# Reading a minibinder interface on a RelE/ParE toxin

The target is a type II toxin-antitoxin system toxin of the RelE/ParE family, from Acidimicrobiales. Its binding site spans a strand and two helices that mix nonpolar and acidic side chains.

Target sequence: MPTRSVRLRERAAADIDRAVDFYLAEADTEVALRFVDAVARAVGQISRSPQSGSLQFSYELEIPGLRVRPLARFPYLVFYVVVDDVVDVWRILHTRRDIPSAIGDQIGT

The starting binder is a 64-residue minibinder: MESLEALAAELERELIRLAKEGGRPPKEPVTFKDLSPRERRRFILLARAATRRYLSNNYGVKFD

Here is the predicted structure of the unmutated complex.
Amino acid sequence: MPTRSVRLRERAAADIDRAVDFYLAEADTEVALRFVDAVARAVGQISRSPQSGSLQFSYELEIPGLRVRPLARFPYLVFYVVVDDVVDVWRILHTRRDIPSAIGDQIGT
Amino acid sequence: MESLEALAAELERELIRLAKEGGRPPKEPVTFKDLSPRERRRFILLARAATRRYLSNNYGVKFD
Repeated sequence: MPTRSVRLRERAAADIDRAVDFYLAEADTEVALRFVDAVARAVGQISRSPQSGSLQFSYELEIPGLRVRPLARFPYLVFYVVVDDVVDVWRILHTRRDIPSAIGDQIGT
Repeated sequence: MESLEALAAELERELIRLAKEGGRPPKEPVTFKDLSPRERRRFILLARAATRRYLSNNYGVKFD
């Protein structure tokens, strides 16, 4: 079965770091590990079926091909694009974040 | 393949090790909140590295 290679941009890796830090501080290691597992599962699902992610933010943010997939049981969204059979993960953001602002920083100037 | 259970055990062992190095009496369970700020920083760095290793080894994730 063909699966796509998945690459996390540095900002996406930092998003994971920040969430893990948060759950360690505000809950415990078990909850932090369940967050990591939710990320792993989402990455696996995206790798097998990259076109299944929602385009709901693509129009609003004017970024053609930007897809989103929620984490199971955590209020986070995985933002990614598919480029040349590679899944390029841009951010992993809390649903209550100012998403236009957070993604705008990713595009860069 | 590294399991999530193996990752959990690694993190638990590190919690115990840091608390012991800090001179605290043995207790179970040791939690992140039991650690000093310096010990928490060390634990966080380990947890971040272990997370990236887990994702890379099990799901082929590349970190850019």

The binder's first helix lies against target L33, its second reaches from target D17 and D21 to V36 and A40, and its tail pairs with the target strand at V6 to L8. All structures and outcomes here are model predictions, untested by experiment. Each step makes substitutions in the incumbent, the best binder so far, and is judged against it.

## L4->P, K33->L and L55->M

Does this variant retain less affinity than the incumbent? Yes, far less is predicted, and no reliable complex emerges. Binder L4 touches target L33 and D37, binder L55 meets target V39 and A40, and binder K33 only grazes the target. Proline may disturb the first helix, but the three effects cannot be separated.

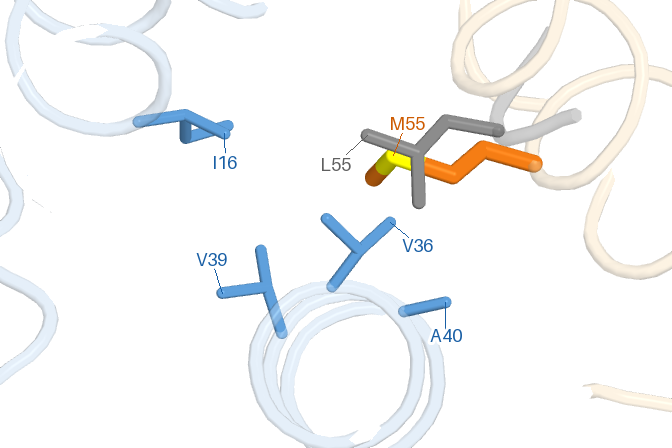
L55->M near target V36, V39 and A40, with the old side chain gray, the new one orange and target residues blue. In every panel, a dashed line is a polar contact in that particular model; only those that persist from model to model count as bonds in the text.

## F32->L, Y54->R and L55->N

Is this variant worth synthesizing for tighter binding? No, it is predicted to bind far worse, with no trustworthy placement. Binder F32 covers target L24 and A25, while Y54 and L55 cover target V36, V39 and A40. Putting charged and polar groups against that second, greasy patch is a plausible cause.

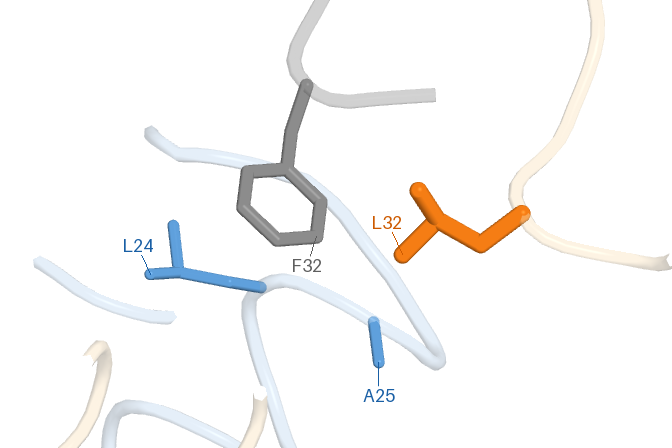
F32->L, overlaid on the earlier pose, with target L24 and A25.

## L11->R, L15->T and D64->N

Is this combination likely to gain or lose affinity? The model expects a large loss and cannot settle on a pose. Arginine brings charge where binder L11 meets target L33, and asparagine lacks the charge that pairs D64 with target R7. Binder L15 only brushes target T29. The blame may be shared.

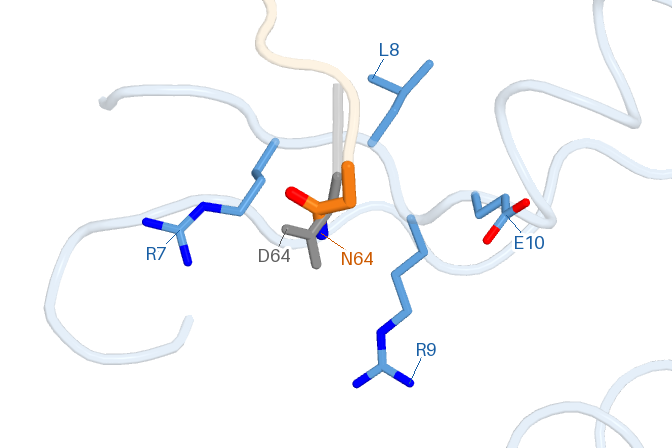
D64->N beside target R7 to E10.

## A8->G, F43->H and R48->E

Should we expect these substitutions to leave binding intact? No, the prediction is much worse, without a dependable pose. Binder R48 lies against target D17 and forms a salt bridge with D21, both of which glutamate could repel. Histidine also makes a more polar partner for target L24, and glycine may loosen the first helix.

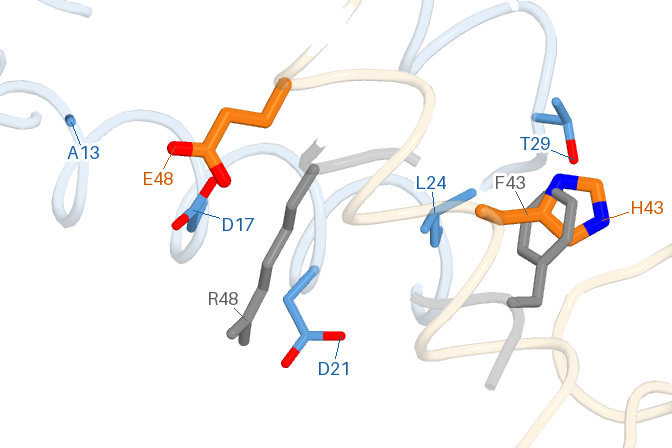
R48->E and F43->H with target D17, D21 and L24.

## M1->S, I44->T and D64->S

Does this trio improve or worsen binding? It improves predicted binding and becomes the incumbent. Binder position 1 has no lasting contact either way. T44 only skims target D21 and L24, whereas I44 pressed against D21. S64 gives up the salt bridge to target R7 but still touches it and keeps the backbone hydrogen bond to target L8. These contacts do not explain the gain.

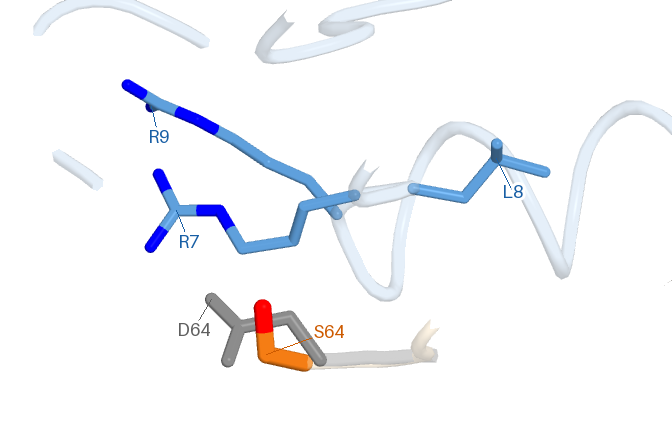
D64->S beside target R7, L8 and R9.

## A8->L, L11->N and R48->E

Does this variant hold less affinity? Yes, the model predicts much less and finds no convincing complex. Glutamate again faces the target's acids, while asparagine replaces the leucine resting on target T29 and L33. Either could matter, as could extra bulk at binder position 8, which scarcely reaches target L33.

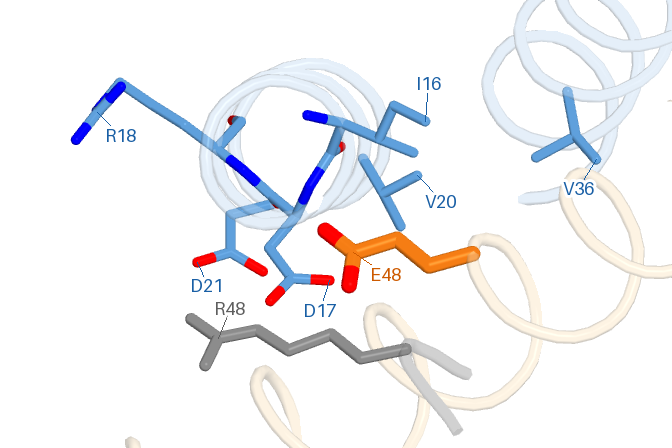
R48->E, overlaid on the earlier pose, near target D17 and D21.

## L7->Y

Is L7->Y worth making for a tighter binder? Probably not; predicted binding looks unchanged. Tyrosine keeps the contact with target L33 and adds V36. Elsewhere, contacts with target A25 and V39 fade, as does a salt bridge that the incumbent's R52 makes with target E10. The ring seems to fit without net benefit.

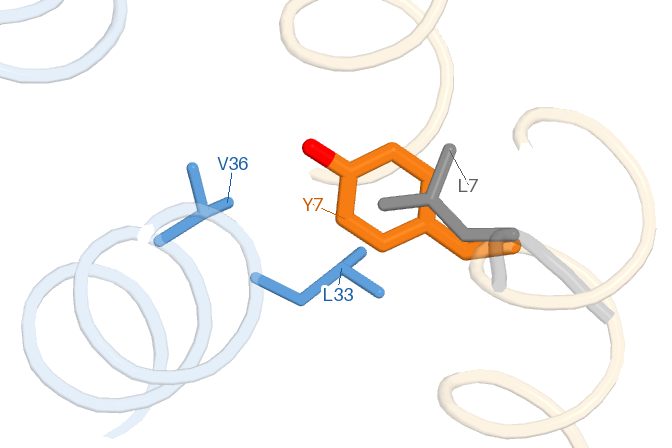
L7->Y with target L33 and V36.

## S64->D

Will restoring aspartate gain or lose affinity? Likely neither; predicted affinity holds. D64 keeps the backbone bond to target L8 and touches R7 and R9, without recovering its salt bridge. This reversal suggests that serine alone does not account for the earlier gain.

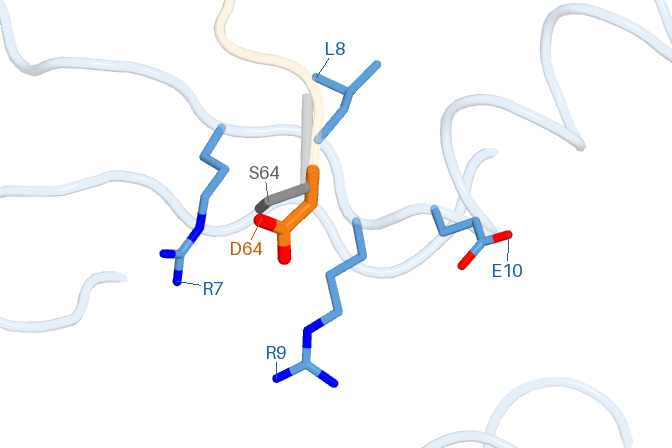
S64->D beside target R7 to E10.

## R48->K

Should we expect R48->K to change binding? No, the model leaves it intact. Lysine still lies against target D17 and bridges to D21. A positive charge on a long side chain appears sufficient here.

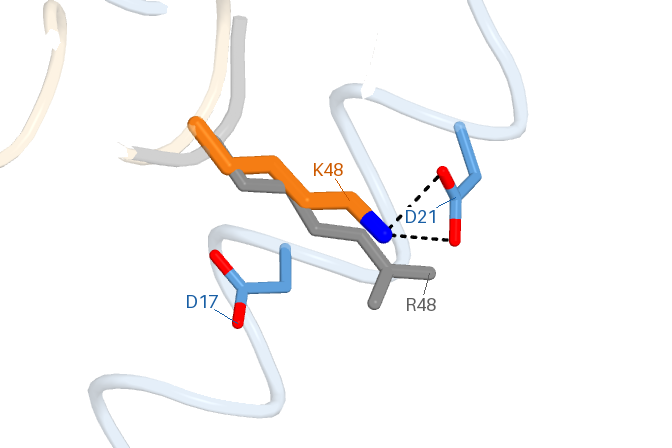
R48->K with target D17 and D21.

## A8->S

Does A8->S help or hurt binding? Neither; it looks neutral in the prediction. Serine, like alanine, makes only glancing contact with target L33, so its hydroxyl probably has little to disturb.

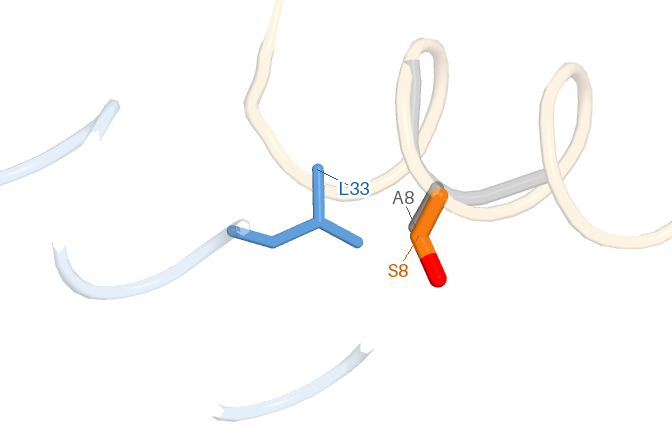
A8->S near target L33.

## L7->I, F32->L and S64->D

Does this variant retain less affinity? No, its predicted affinity is about the same. Binder I7 still meets target L33, L32 keeps target L24 while losing A25, and D64 preserves the backbone pairing. With F32->L tolerated here, the substitutions at 54 and 55 become likelier causes of the second step's loss.

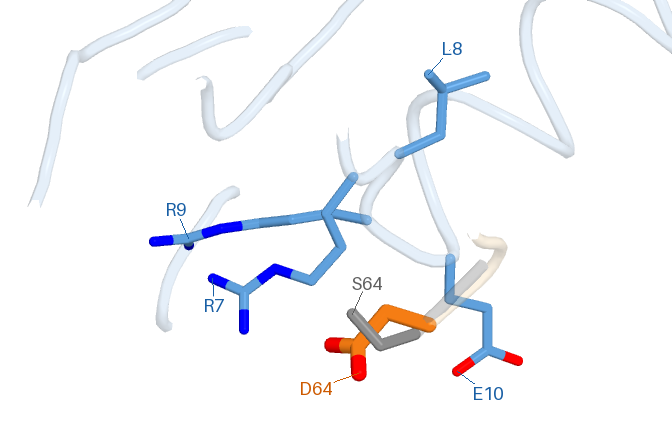
S64->D with target R7, L8 and R9.

## L7->K

Would L7->K be worth synthesizing? No, it is predicted to bind worse. Lysine hardly reaches target L33, and binder L4 and L11 lose their contacts with target D37 and T29. Since leucine, isoleucine and tyrosine all serve, this position seems to need a sizeable, uncharged side chain.

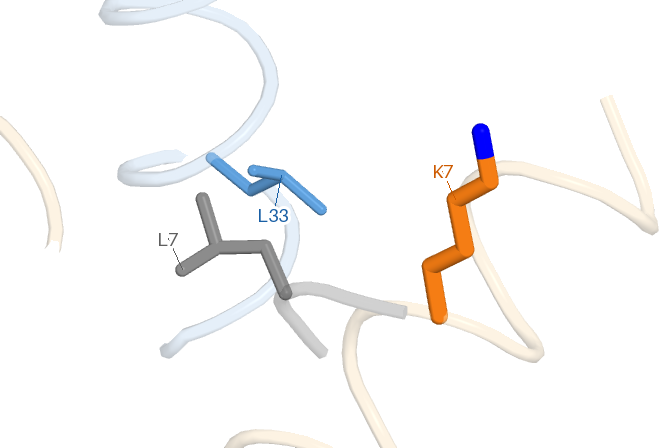
L7->K near target L33, with the old binder overlaid on the new pose.

## L11->E, R48->F and F63->L

Is affinity likely to rise or fall? It falls steeply in the model, and no pose is credible. Glutamate puts charge where binder L11 meets target L33, and phenylalanine cannot bridge to target D21. Leucine also replaces the ring nestled against target L8 and A13. Any of these could contribute.

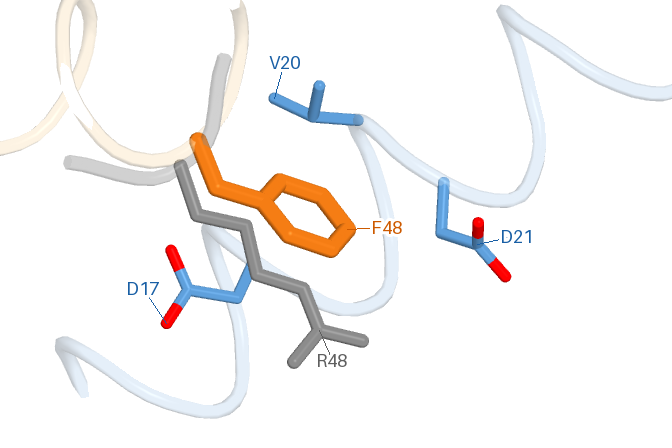
R48->F with target D17, V20 and D21.

## K62->R

Should we expect binding to survive K62->R? Yes, it is predicted to stay intact. Both residues hydrogen-bond to target V6 and L8 through the backbone, which probably explains why exchanging similar side chains matters little.

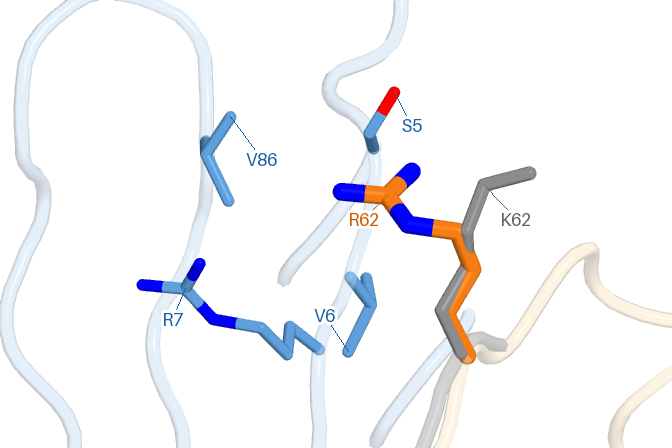
K62->R near target S5, V6 and R7.

## R52->I

Does R52->I strengthen or weaken binding? It greatly weakens predicted binding. Arginine forms salt bridges with target E10 and D17, whereas isoleucine keeps no lasting contact, and new hydrogen bonds elsewhere do not compensate. The E10 bridge also disappears in several neutral variants, so D17 is probably the more important partner.

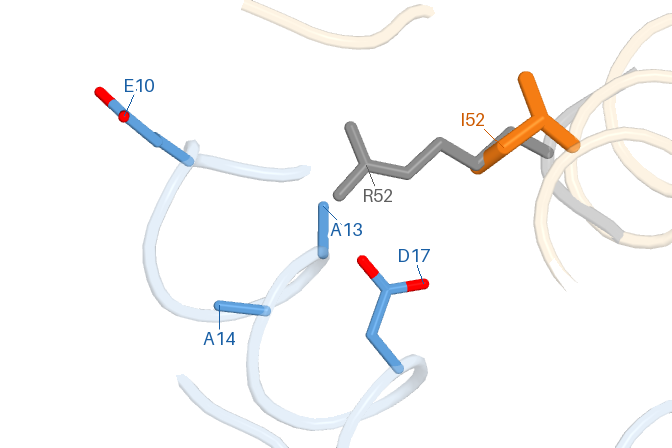
R52->I with target E10, A13, A14 and D17.

## T44->E

Does the T44->E variant keep less affinity? No, the model gives it about the same. Glutamate rests against target D21, placing two negative charges close together. The contacts do not show why this is tolerated.

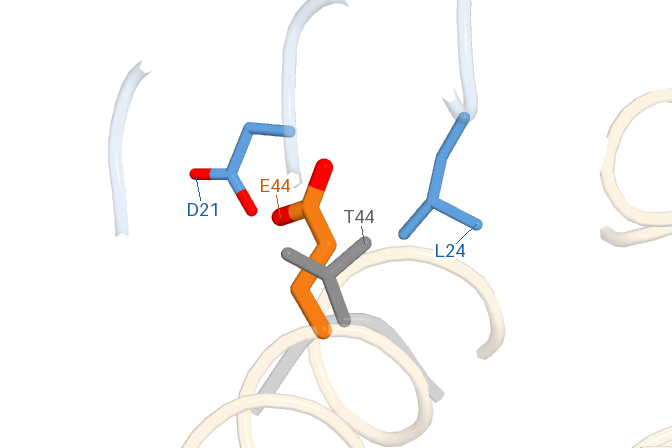
T44->E beside target D21 and L24.

## L4->Y

Is L4->Y worth making for tighter binding? Yes, it is predicted to bind better and becomes the incumbent. In the previous incumbent, L4 touches only target D37, while tyrosine reaches both D37 and L33. Its broad ring plausibly covers more of the target helix.

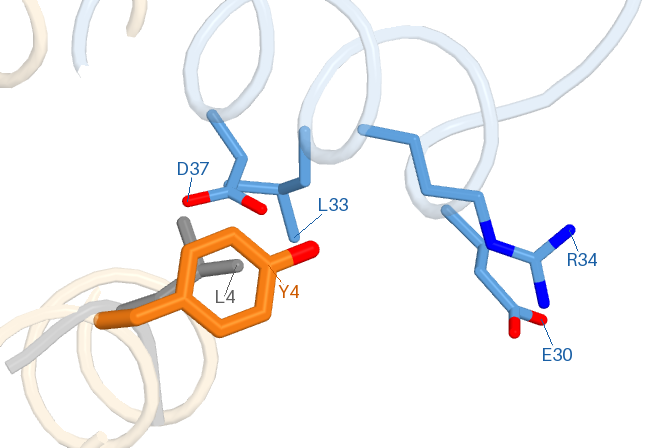
L4->Y with target E30, L33, R34 and D37.

## K33->M, Y54->T and S64->F

Is this set likely to gain or lose affinity? A large loss is predicted. Binder F64 adds contacts along target L8 to E10, but T54 loses the tyrosine's hold on target V36, and M33 loses the faint touch on target A25 to E26 and A27. Uncovering V36 is a reasonable suspect, though it is not tested alone.

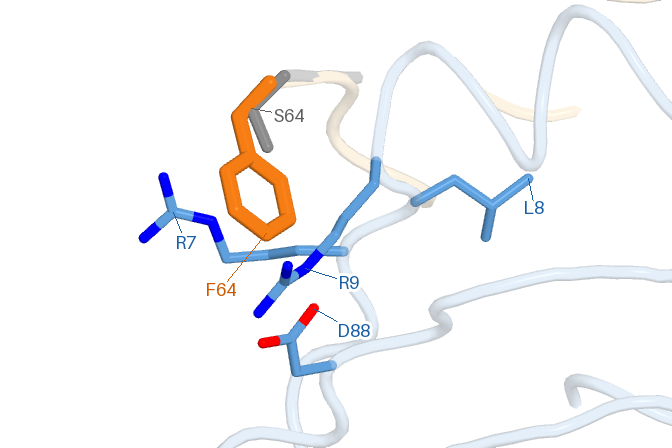
S64->F near target R7, L8 and R9.

## E12->F

Should we expect E12->F to leave binding intact? No, the prediction is far worse, with no reliable placement. Binder E12 has no persistent target contact, so the interface does not explain this. An effect on the binder's own fold is possible.

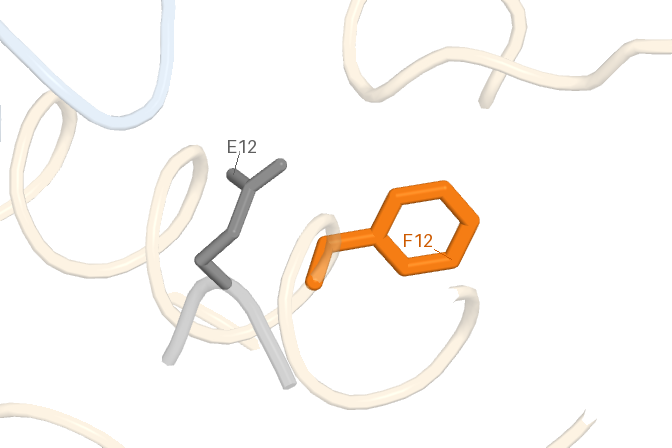
E12->F, overlaid on the earlier pose, with no target residue near enough to draw.

## What this target wants from a binder

The best design carries M1->S, I44->T, D64->S and L4->Y. It is predicted to bind far better than the start, with a confidently modelled interface.

Final sequence: SESYEALAAELERELIRLAKEGGRPPKEPVTFKDLSPRERRRFTLLARAATRRYLSNNYGVKFS

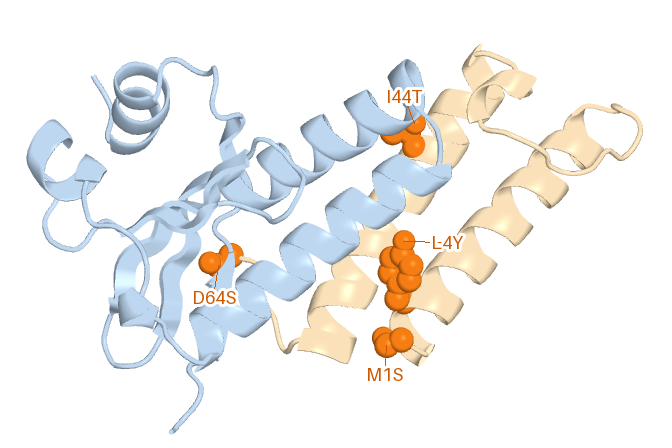
The final complex, with the target pale blue, the binder pale orange and side chains that differ from the start as orange spheres.

The predictions favor hydrophobic cover for target L33, supplied by tyrosine at binder position 4, leucine, isoleucine or tyrosine at 7, and leucine at 11. Binder F32 and F43 cover target L24, with leucine tolerated at 32, while T51, Y54, L55 and Y59 cover target V36 and A40. The evidence for keeping L11, F43, Y54 and L55 comes only from combined substitutions, and T51 and Y59 are never varied.

Against the target's acidic patch, the predictions favor positive charge: arginine at binder position 52 for target D17, and arginine or lysine at 48 for D21. The binder's tail pairs with target V6 and L8 through the backbone at 62 and 64, accepting lysine or arginine at the first and serine or aspartate at the second, while V61 and F63 lie against target L8.

The clearest changes to avoid are lysine at binder position 7, loss of the arginine at 52, and phenylalanine at 12, which shows that even a position off the interface can matter to predicted binding.